Student: The target is a CsbD-like protein from Halanaerobium: MDKQQLKSDWDDLKDSVQQKWDELTDQDFSEIKGDKDKLISHIQDKYQQSKEKATQEVNKWLAKFDK

The starting antibody Fv, numbered sequentially along each chain, is: VH: QVQLVQSGAEVKKPGSSVKVSCKASGGSFSSNSAGWVRQAPGQGLEWMGVIIRIRGAIDYPQRFQGRVTITADESTATAYMELRSLRSDDTAVYYCARVVPQEDGGFALLYWGQGTLVTVSS VL: DIQMTQSPSSLSASVGDRVTITCRASDMVRSALNWYQHKPGEAPKLLIYSASKLQTGVPSRFSGSGSGTDFTLTINNLQPEDFATYYCQQTATTISSFGGGTKVEIK

Backbone model:
């Protein structure tokens, strides 16, 4: 799933994102608004992960929703 | 924080149709991602169908084929379930629920409406 | 279509008990299996999704296990608010289905 798809499908996926990353709050989601780079940075912050690791986890997870 | 509010109870005659609405309030509900479940008196939960926009699939159980239509209006954040050619055994409480896609290819029903009683009698 | 056989259909238990409820699918479901709690006059509530994942806000005394065709919901240390009917749901195919339900009653 690319950046454009995530942005357009955000309202369909944000509850799934919260189930995967349950430390993300409603405030986090209001700031992310389907922006993939913001999603990655909020995950880095809440889970104290490197940008590289958070990027890998997000890409791996989003690939499961392709098609 | 997401609340689904369904239309009120209805009394219908056999052969007629019913259209139940399900409106999201609070949070966001911009998709055609509503599942529909009913429960007849003394019975368990029965699946009726879903629209999952991200996966693009709509299949209805055989007992509802040709009789049920599930739609949504994103501009009003409202989903609809229409059941046609009503029979007395369609008497039930009808629920809508917000569908949450899962990474295993399935889904779950996270937020539920309050239910709509539809009574079919002559 | 996949048929879900849920057992028992009812059971009686006391506060503090450990109860188990099972669902068996007529065909492969893998992990696409959810559990719901339903009380009269209320909407159903999601407890467990993807066979074993606990929904946010659900007490940890609830747990799910199993994969493939055989699944179990376990309630440890049963509480007064847990007396309800429980349903499994498979979402592995384009046509979902529920088990027949298990009514958990106070002894």
């Amino acid at each position: 799933m690319d950046k454009q798809q995530l942005k357009s499908d955000w309202d369909d996926l944000k509850d799934s994102v919260q189930q995967k990353w349950d430390e993300l709050t409603d405030q986090d989601f209001s700031e992310i608004k389907g922006d993939k780079d913001k999603l990655i940075s909020h995950i880095q912050d809440k889970y104290q992960q490197s940008k590289e690791k958070a990027t890998q986890e997000v890409n791996k997870w989003l690939a499961k929703f392709d098609k | 924080q997401v609340q689904l509010v369904q239309s009120g109870a209805e009394v219908k005659k056999p052969g007629s149709s019913v259209k139940v609405s399900c409106k999201a309030s609070g949070g966001s509900f911009s998709s055609n991602s509503a599942g529909w479940v009913r429960q007849a008196p003394g019975q368990g939960l029965e699946w009726m169908g879903v629209i999952i926009r991200i996966r693009g699939a709509i299949d209805y159980p055989q007992r509802f084929q040709g009789r049920v239509t599930i739609t949504a209006d994103e501009s009003t954040a409202t989903a609809y379930m229409e059941l046609r050619s009503l029979r007395s055994d369609d008497t039930a409480v009808y629920y809508c629920a917000r569908v949450v896609p899962q990474e295993d290819g399935g889904f779950a029903l996270l937020y539920w409406g309050q239910g709509t009683l539809v009574t079919v009698s002559s | 279509d996949i048929q879900m056989t849920q057992s028992p259909s009812s059971l009686s238990a006391s506060v503090g008990d450990r109860v188990t409820i099972t669902c068996r699918a007529s065909d492969m479901v893998r992990s696409a299996l959810n559990w719901y709690q339903h009380k009269p006059g209320e909407a159903p509530k999601l407890l467990i999704y993807s066979a074993s994942k606990l929904q946010t806000g659900v007490p940890s005394r609830f747990s799910g296990s199993g994969s493939g065709t055989d699944f179990t919901l376990t309630i440890n240390n049963l509480q007064p608010e847990d007396f309800a009917t429980y349903y499994c749901q498979q979402t592995a195919t384009t046509i979902s289905s529920f088990g027949g339900g298990t009514k958990v009653e106070i002894k």

Tutor: Every structure and binding effect we discuss is a computational prediction, not a measurement.

Student: What's the likely effect of heavy-chain D104G with light-chain V29I, R30G and S31T?

Tutor: Likely a loss in binding, so the starting design stays the reference. None of the original residues holds a steady contact, and afterwards only G104 grazes target K64. Heavy-chain R53 loses its salt bridge to target D9, but no single mutation can be blamed.

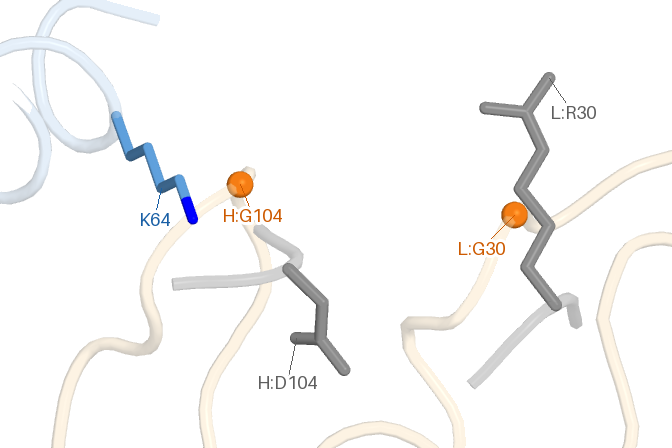
Heavy-chain D104G and light-chain R30G with target K64, old side chains in gray, new in orange and target residues in blue. Throughout, dashed lines are the polar contacts of just the one model drawn; the description keeps to bonds found in a majority of the models.

Student: What affinity change is expected from heavy-chain S28T and R55Y with light-chain V29I and I95P?

Tutor: A predicted decrease. In CDR-H1, position 28 gives up its hydrogen bond to target K14, while Y55 in CDR-H2 settles against target K67. Both light-chain positions stay out of contact. Other contacts shift both ways, leaving the cause unclear.

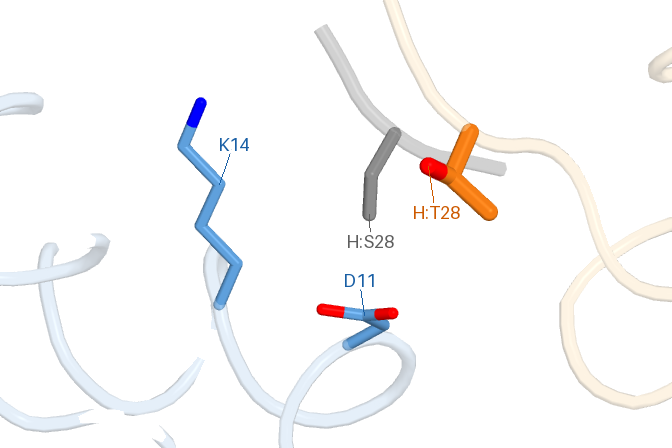
Heavy-chain S28T with target D11 and K14.

Student: After heavy-chain S28M, R53Y and P101A with light-chain Y49D, does the binder attach better?

Tutor: No, it is predicted to attach far less well, with no reliable binding arrangement. All these positions touch the target in the reference. S28 bonds to target K14, R53 pairs with target D9 and D12, P101 meets target S16 and F65, and Y49 rests on target Q19. Their effects cannot be separated here.

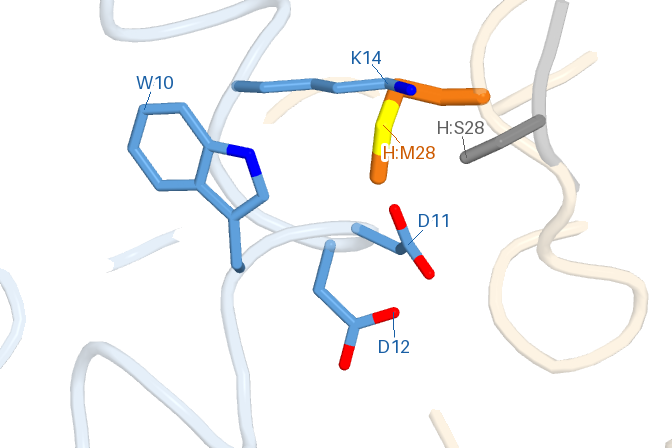
Heavy-chain S28M, laid onto the reference pose, with target W10, D11, D12 and K14.

Student: Should heavy-chain L110N bind worse than the reference?

Tutor: No, it should bind about the same, and it is not kept. This CDR-H3 position trades packing against target D15 for a hydrogen bond to it. Heavy-chain E103 gains contact with target W61, while light-chain Q55 loses its bond to target Q19, so the changes may cancel.

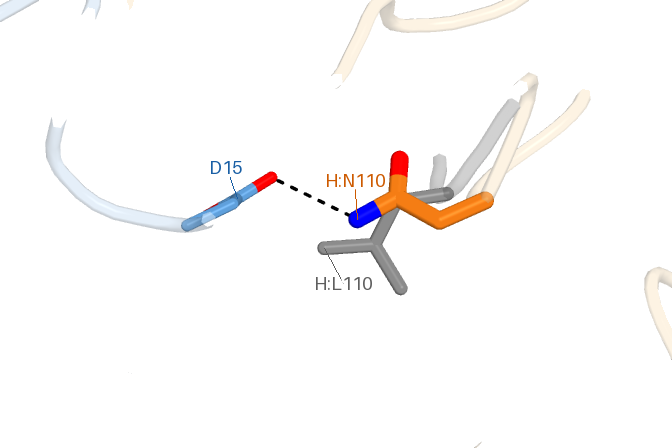
Heavy-chain L110N with target D15.

Student: Are heavy-chain S30Y, S33H, R53H and P101L together likely to be harmful?

Tutor: Yes, likely very harmful, and no dependable complex emerges. Small serines beside target D11 and D12 become bulky rings, R53 gives way to a shorter, mostly uncharged residue, and the proline against target F65 goes. Any of these could contribute.

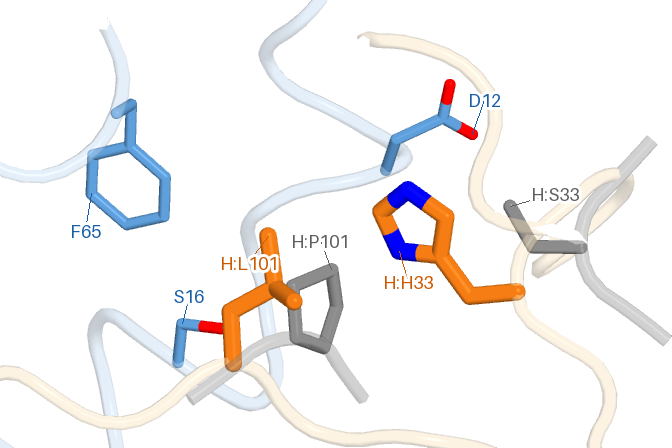
Heavy-chain P101L and S33H with target D12, S16 and F65.

Student: Does heavy-chain I54F leave affinity intact?

Tutor: Predicted affinity actually increases, making this the new reference. Isoleucine at this CDR-H2 position touches target L13. Phenylalanine spreads across target D9, D12, L13 and F65, and its backbone bonds to target K67. That broader coverage probably helps, even though heavy-chain R53 loses its salt bridge to D9.

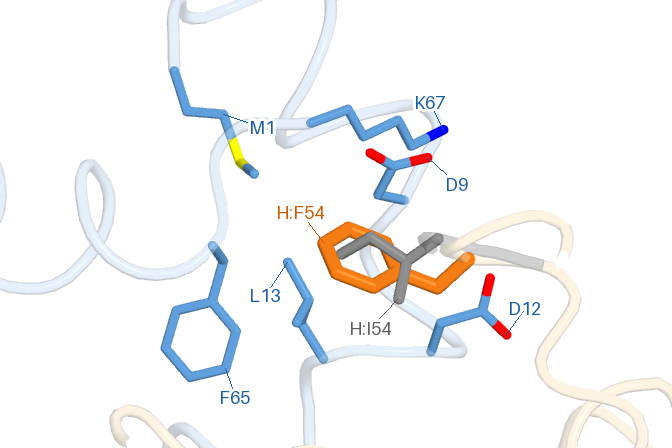
Heavy-chain I54F with target M1, D9, D12, L13, F65 and K67.

Student: What's the likely effect of heavy-chain E103R?

Tutor: Likely a large loss in binding, with no trustworthy pose. In CDR-H3, E103 lies against target K64 and F65 and forms a salt bridge with K64. Arginine reverses the charge, presumably replacing attraction with repulsion.

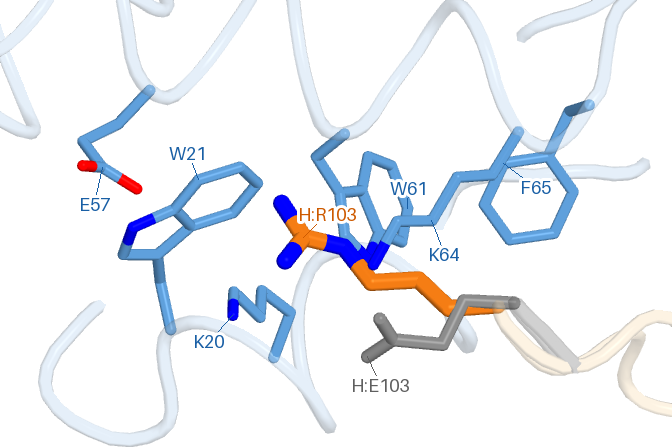
Heavy-chain E103R, laid onto the reference pose, with target K20, W21, E57, W61, K64 and F65.

Student: What affinity change is expected for heavy-chain F29Y?

Tutor: None to speak of in the prediction, so the reference stays. Either ring at this CDR-H1 position only brushes target D11. Heavy-chain S33 gains a hydrogen bond to target D12, without apparent benefit.

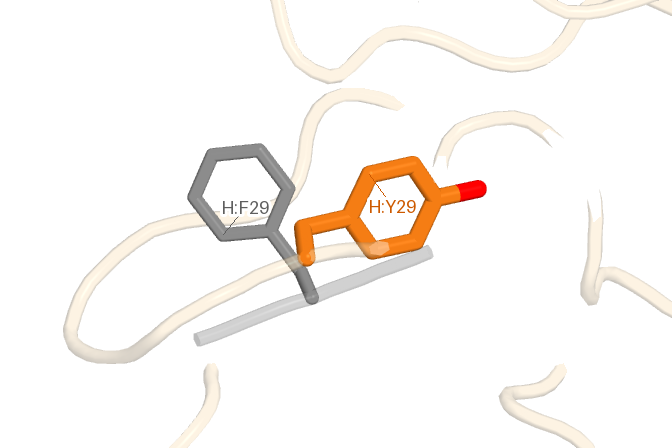
Heavy-chain F29Y, with no target residue near enough to draw.

Student: Does the binder attach better with heavy-chain F29Y, N32S and Y111H plus light-chain S31T?

Tutor: Yes, it is predicted to attach better, and this becomes the reference. Y29 now leans on target K14 and hydrogen-bonds to target D15. In CDR-H3, H111 also bonds to D15, which the old tyrosine scarcely reached. Heavy-chain position 32 and light-chain position 31 remain without steady contacts. Polar partners for D15 may explain the gain, but F29Y alone is neutral and the others are not isolated.

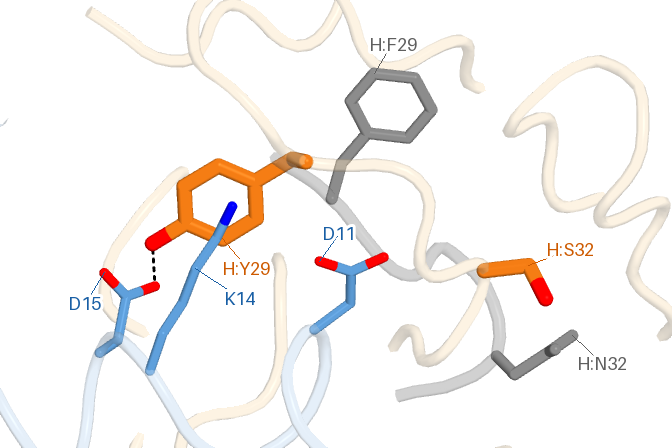
Heavy-chain F29Y and N32S with target D11, K14 and D15.

Student: Should heavy-chain P101N bind worse than the reference?

Tutor: Yes, it should bind far worse, and no convincing pose is found. This CDR-H3 proline nestles against target L13 and F65 while its backbone bonds to target S16. Asparagine is polar and more flexible, so it probably suits neither the greasy patch nor the loop's shape.

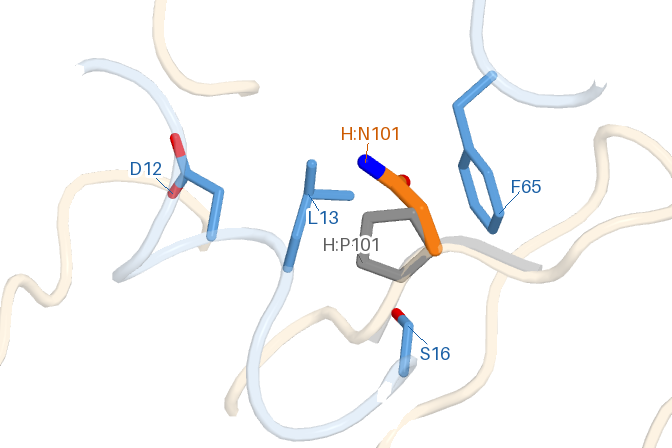
Heavy-chain P101N, laid onto the reference pose, with target D12, L13, S16 and F65.

Student: Is heavy-chain E103W likely to be harmful?

Tutor: Yes, likely severely so, again without a reliable complex. Here the glutamate hydrogen-bonds to target W61 besides pairing with target K64. Even a neutral replacement fares badly, which suggests that the negative charge matters, although both tryptophan and arginine also add bulk.

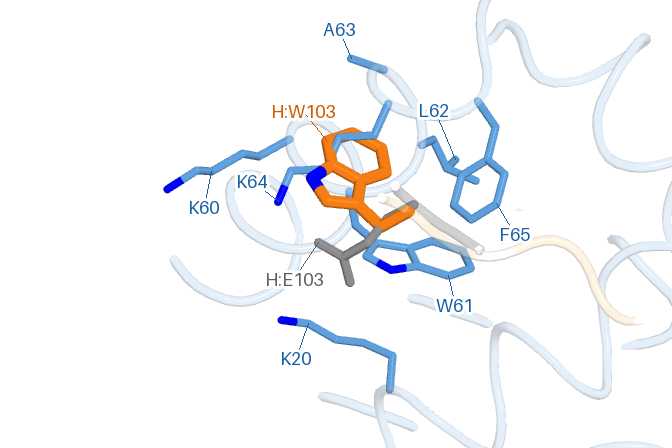
Heavy-chain E103W, laid onto the reference pose, with target K20, K60, W61, L62, A63, K64 and F65.

Student: Does heavy-chain P101A leave affinity intact?

Tutor: No, predicted affinity drops sharply. Alanine keeps the backbone bond to target S16 and the contact with target F65, but no longer reaches target L13. Heavy-chain R53 also loses its salt bridge to target D12. With asparagine also faring badly, I infer that proline's rigid ring helps position the loop.

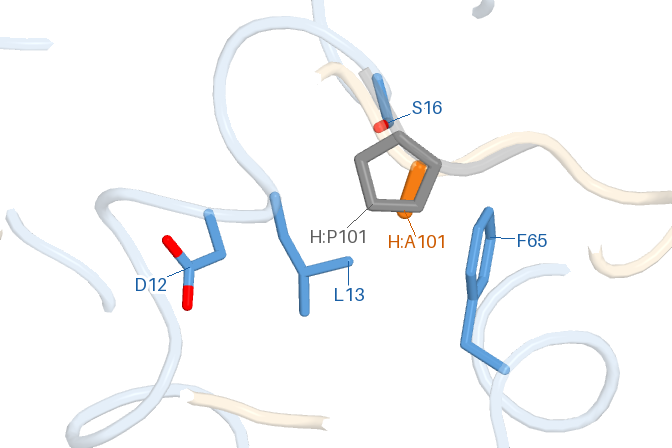
Heavy-chain P101A with target D12, L13, S16 and F65.

Student: What's the likely effect of heavy-chain F54G?

Tutor: Likely a large loss in binding. The packing against target D9, D12, L13 and F65 disappears, and glycine holds no steady contact. This site seems to need a substantial hydrophobic side chain.

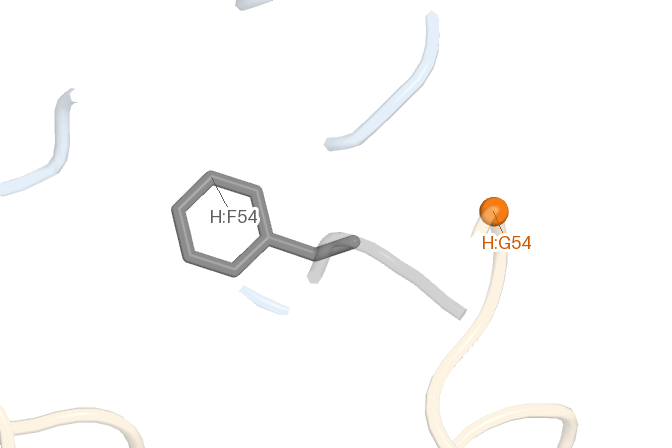
Heavy-chain F54G, the old binder laid onto the new pose, with no target residue near enough to draw.

Student: What affinity change is expected for heavy-chain S28T alone?

Tutor: Essentially none is predicted, and it is not carried forward. Serine's hydrogen bonds to target K14 give way to glancing contact with target D11 and K14. Those bonds apparently contribute little, so this mutation is an unlikely sole cause of the earlier loss that included it.

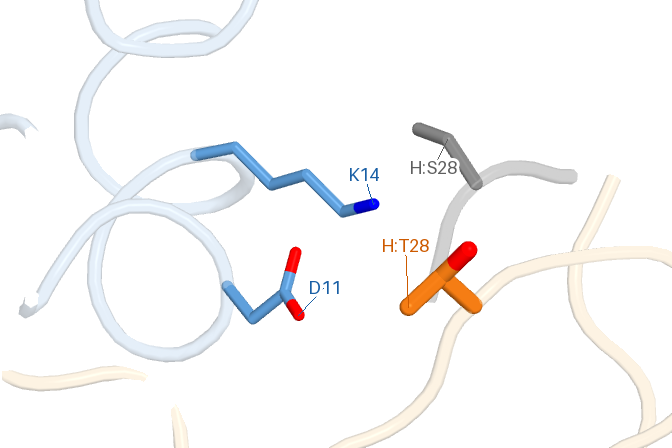
Heavy-chain S28T with target D11 and K14.

Student: Does the binder attach better after heavy-chain S31R, R53Y and V100P with light-chain Y49K?

Tutor: No, it is predicted to attach much less well, with no credible pose. In the reference, S31 and R53 both engage target D12, V100 sits against target D15 and S16, and Y49 against target Q19. Every step replacing R53 fares very badly, but always alongside other mutations.

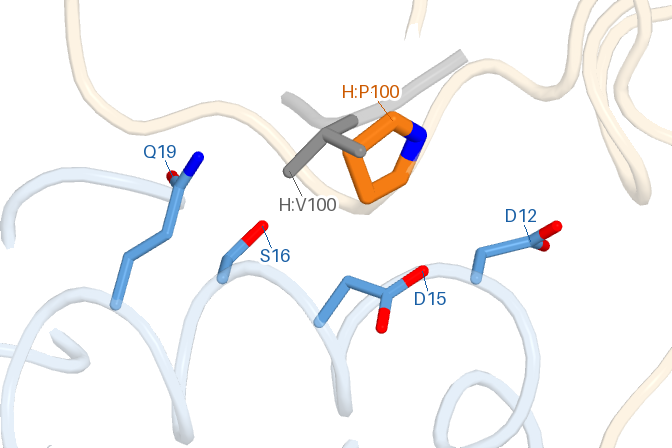
Heavy-chain V100P, laid onto the reference pose, with target D12, D15, S16 and Q19.

Student: Should heavy-chain F54I bind worse than the reference?

Tutor: No, it should bind better, and it becomes the reference. The restored isoleucine covers target D9, D12 and L13, more than at the start, though it misses target F65. Heavy-chain Y29 stops packing against target K14, and P101 against L13. These contacts don't explain the gain. Since phenylalanine is favored earlier, the preference seems to depend on the surrounding mutations.

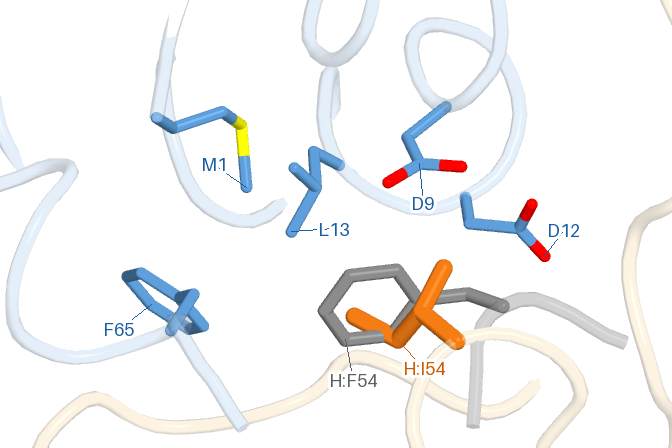
Heavy-chain F54I with target M1, D9, D12, L13 and F65.

Student: Which design is best overall?

Tutor: This last one, predicted to bind far better than the start. It carries heavy-chain F29Y, N32S and Y111H and light-chain S31T: VH: QVQLVQSGAEVKKPGSSVKVSCKASGGSYSSSSAGWVRQAPGQGLEWMGVIIRIRGAIDYPQRFQGRVTITADESTATAYMELRSLRSDDTAVYYCARVVPQEDGGFALLHWGQGTLVTVSS VL: DIQMTQSPSSLSASVGDRVTITCRASDMVRTALNWYQHKPGEAPKLLIYSASKLQTGVPSRFSGSGSGTDFTLTINNLQPEDFATYYCQQTATTISSFGGGTKVEIK

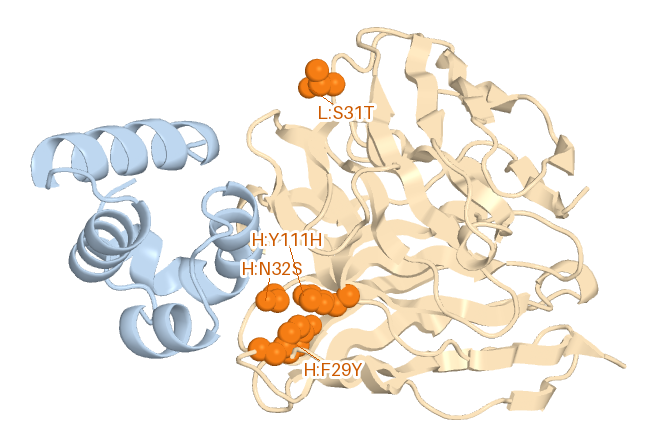
The final complex, target in pale blue and binder in pale orange, with side chains that differ from the start as orange spheres.

Student: What does this target want from a binder?

Tutor: The predictions favor heavy-chain loops that match its charges and cover its hydrophobic patch. The clearest preferences are proline at 101 against target S16 and F65, glutamate at 103 beside target K64, and isoleucine or phenylalanine at 54 over target L13.

The favored design also meets the acidic target residues D9, D11, D12 and D15 with heavy-chain R53, R98 and H111. Heavy-chain V100 lies against target D15 and S16, while heavy-chain Q102 and light-chain Y49 and Q55 surround target Q19. None of these binder residues is tested alone.

Heavy-chain positions 28, 29 and 110 tolerate the modest swaps tried. The predictions argue against replacing P101, putting a positive or bulky residue at 103, stripping the side chain from 54, or changing several contact residues at once.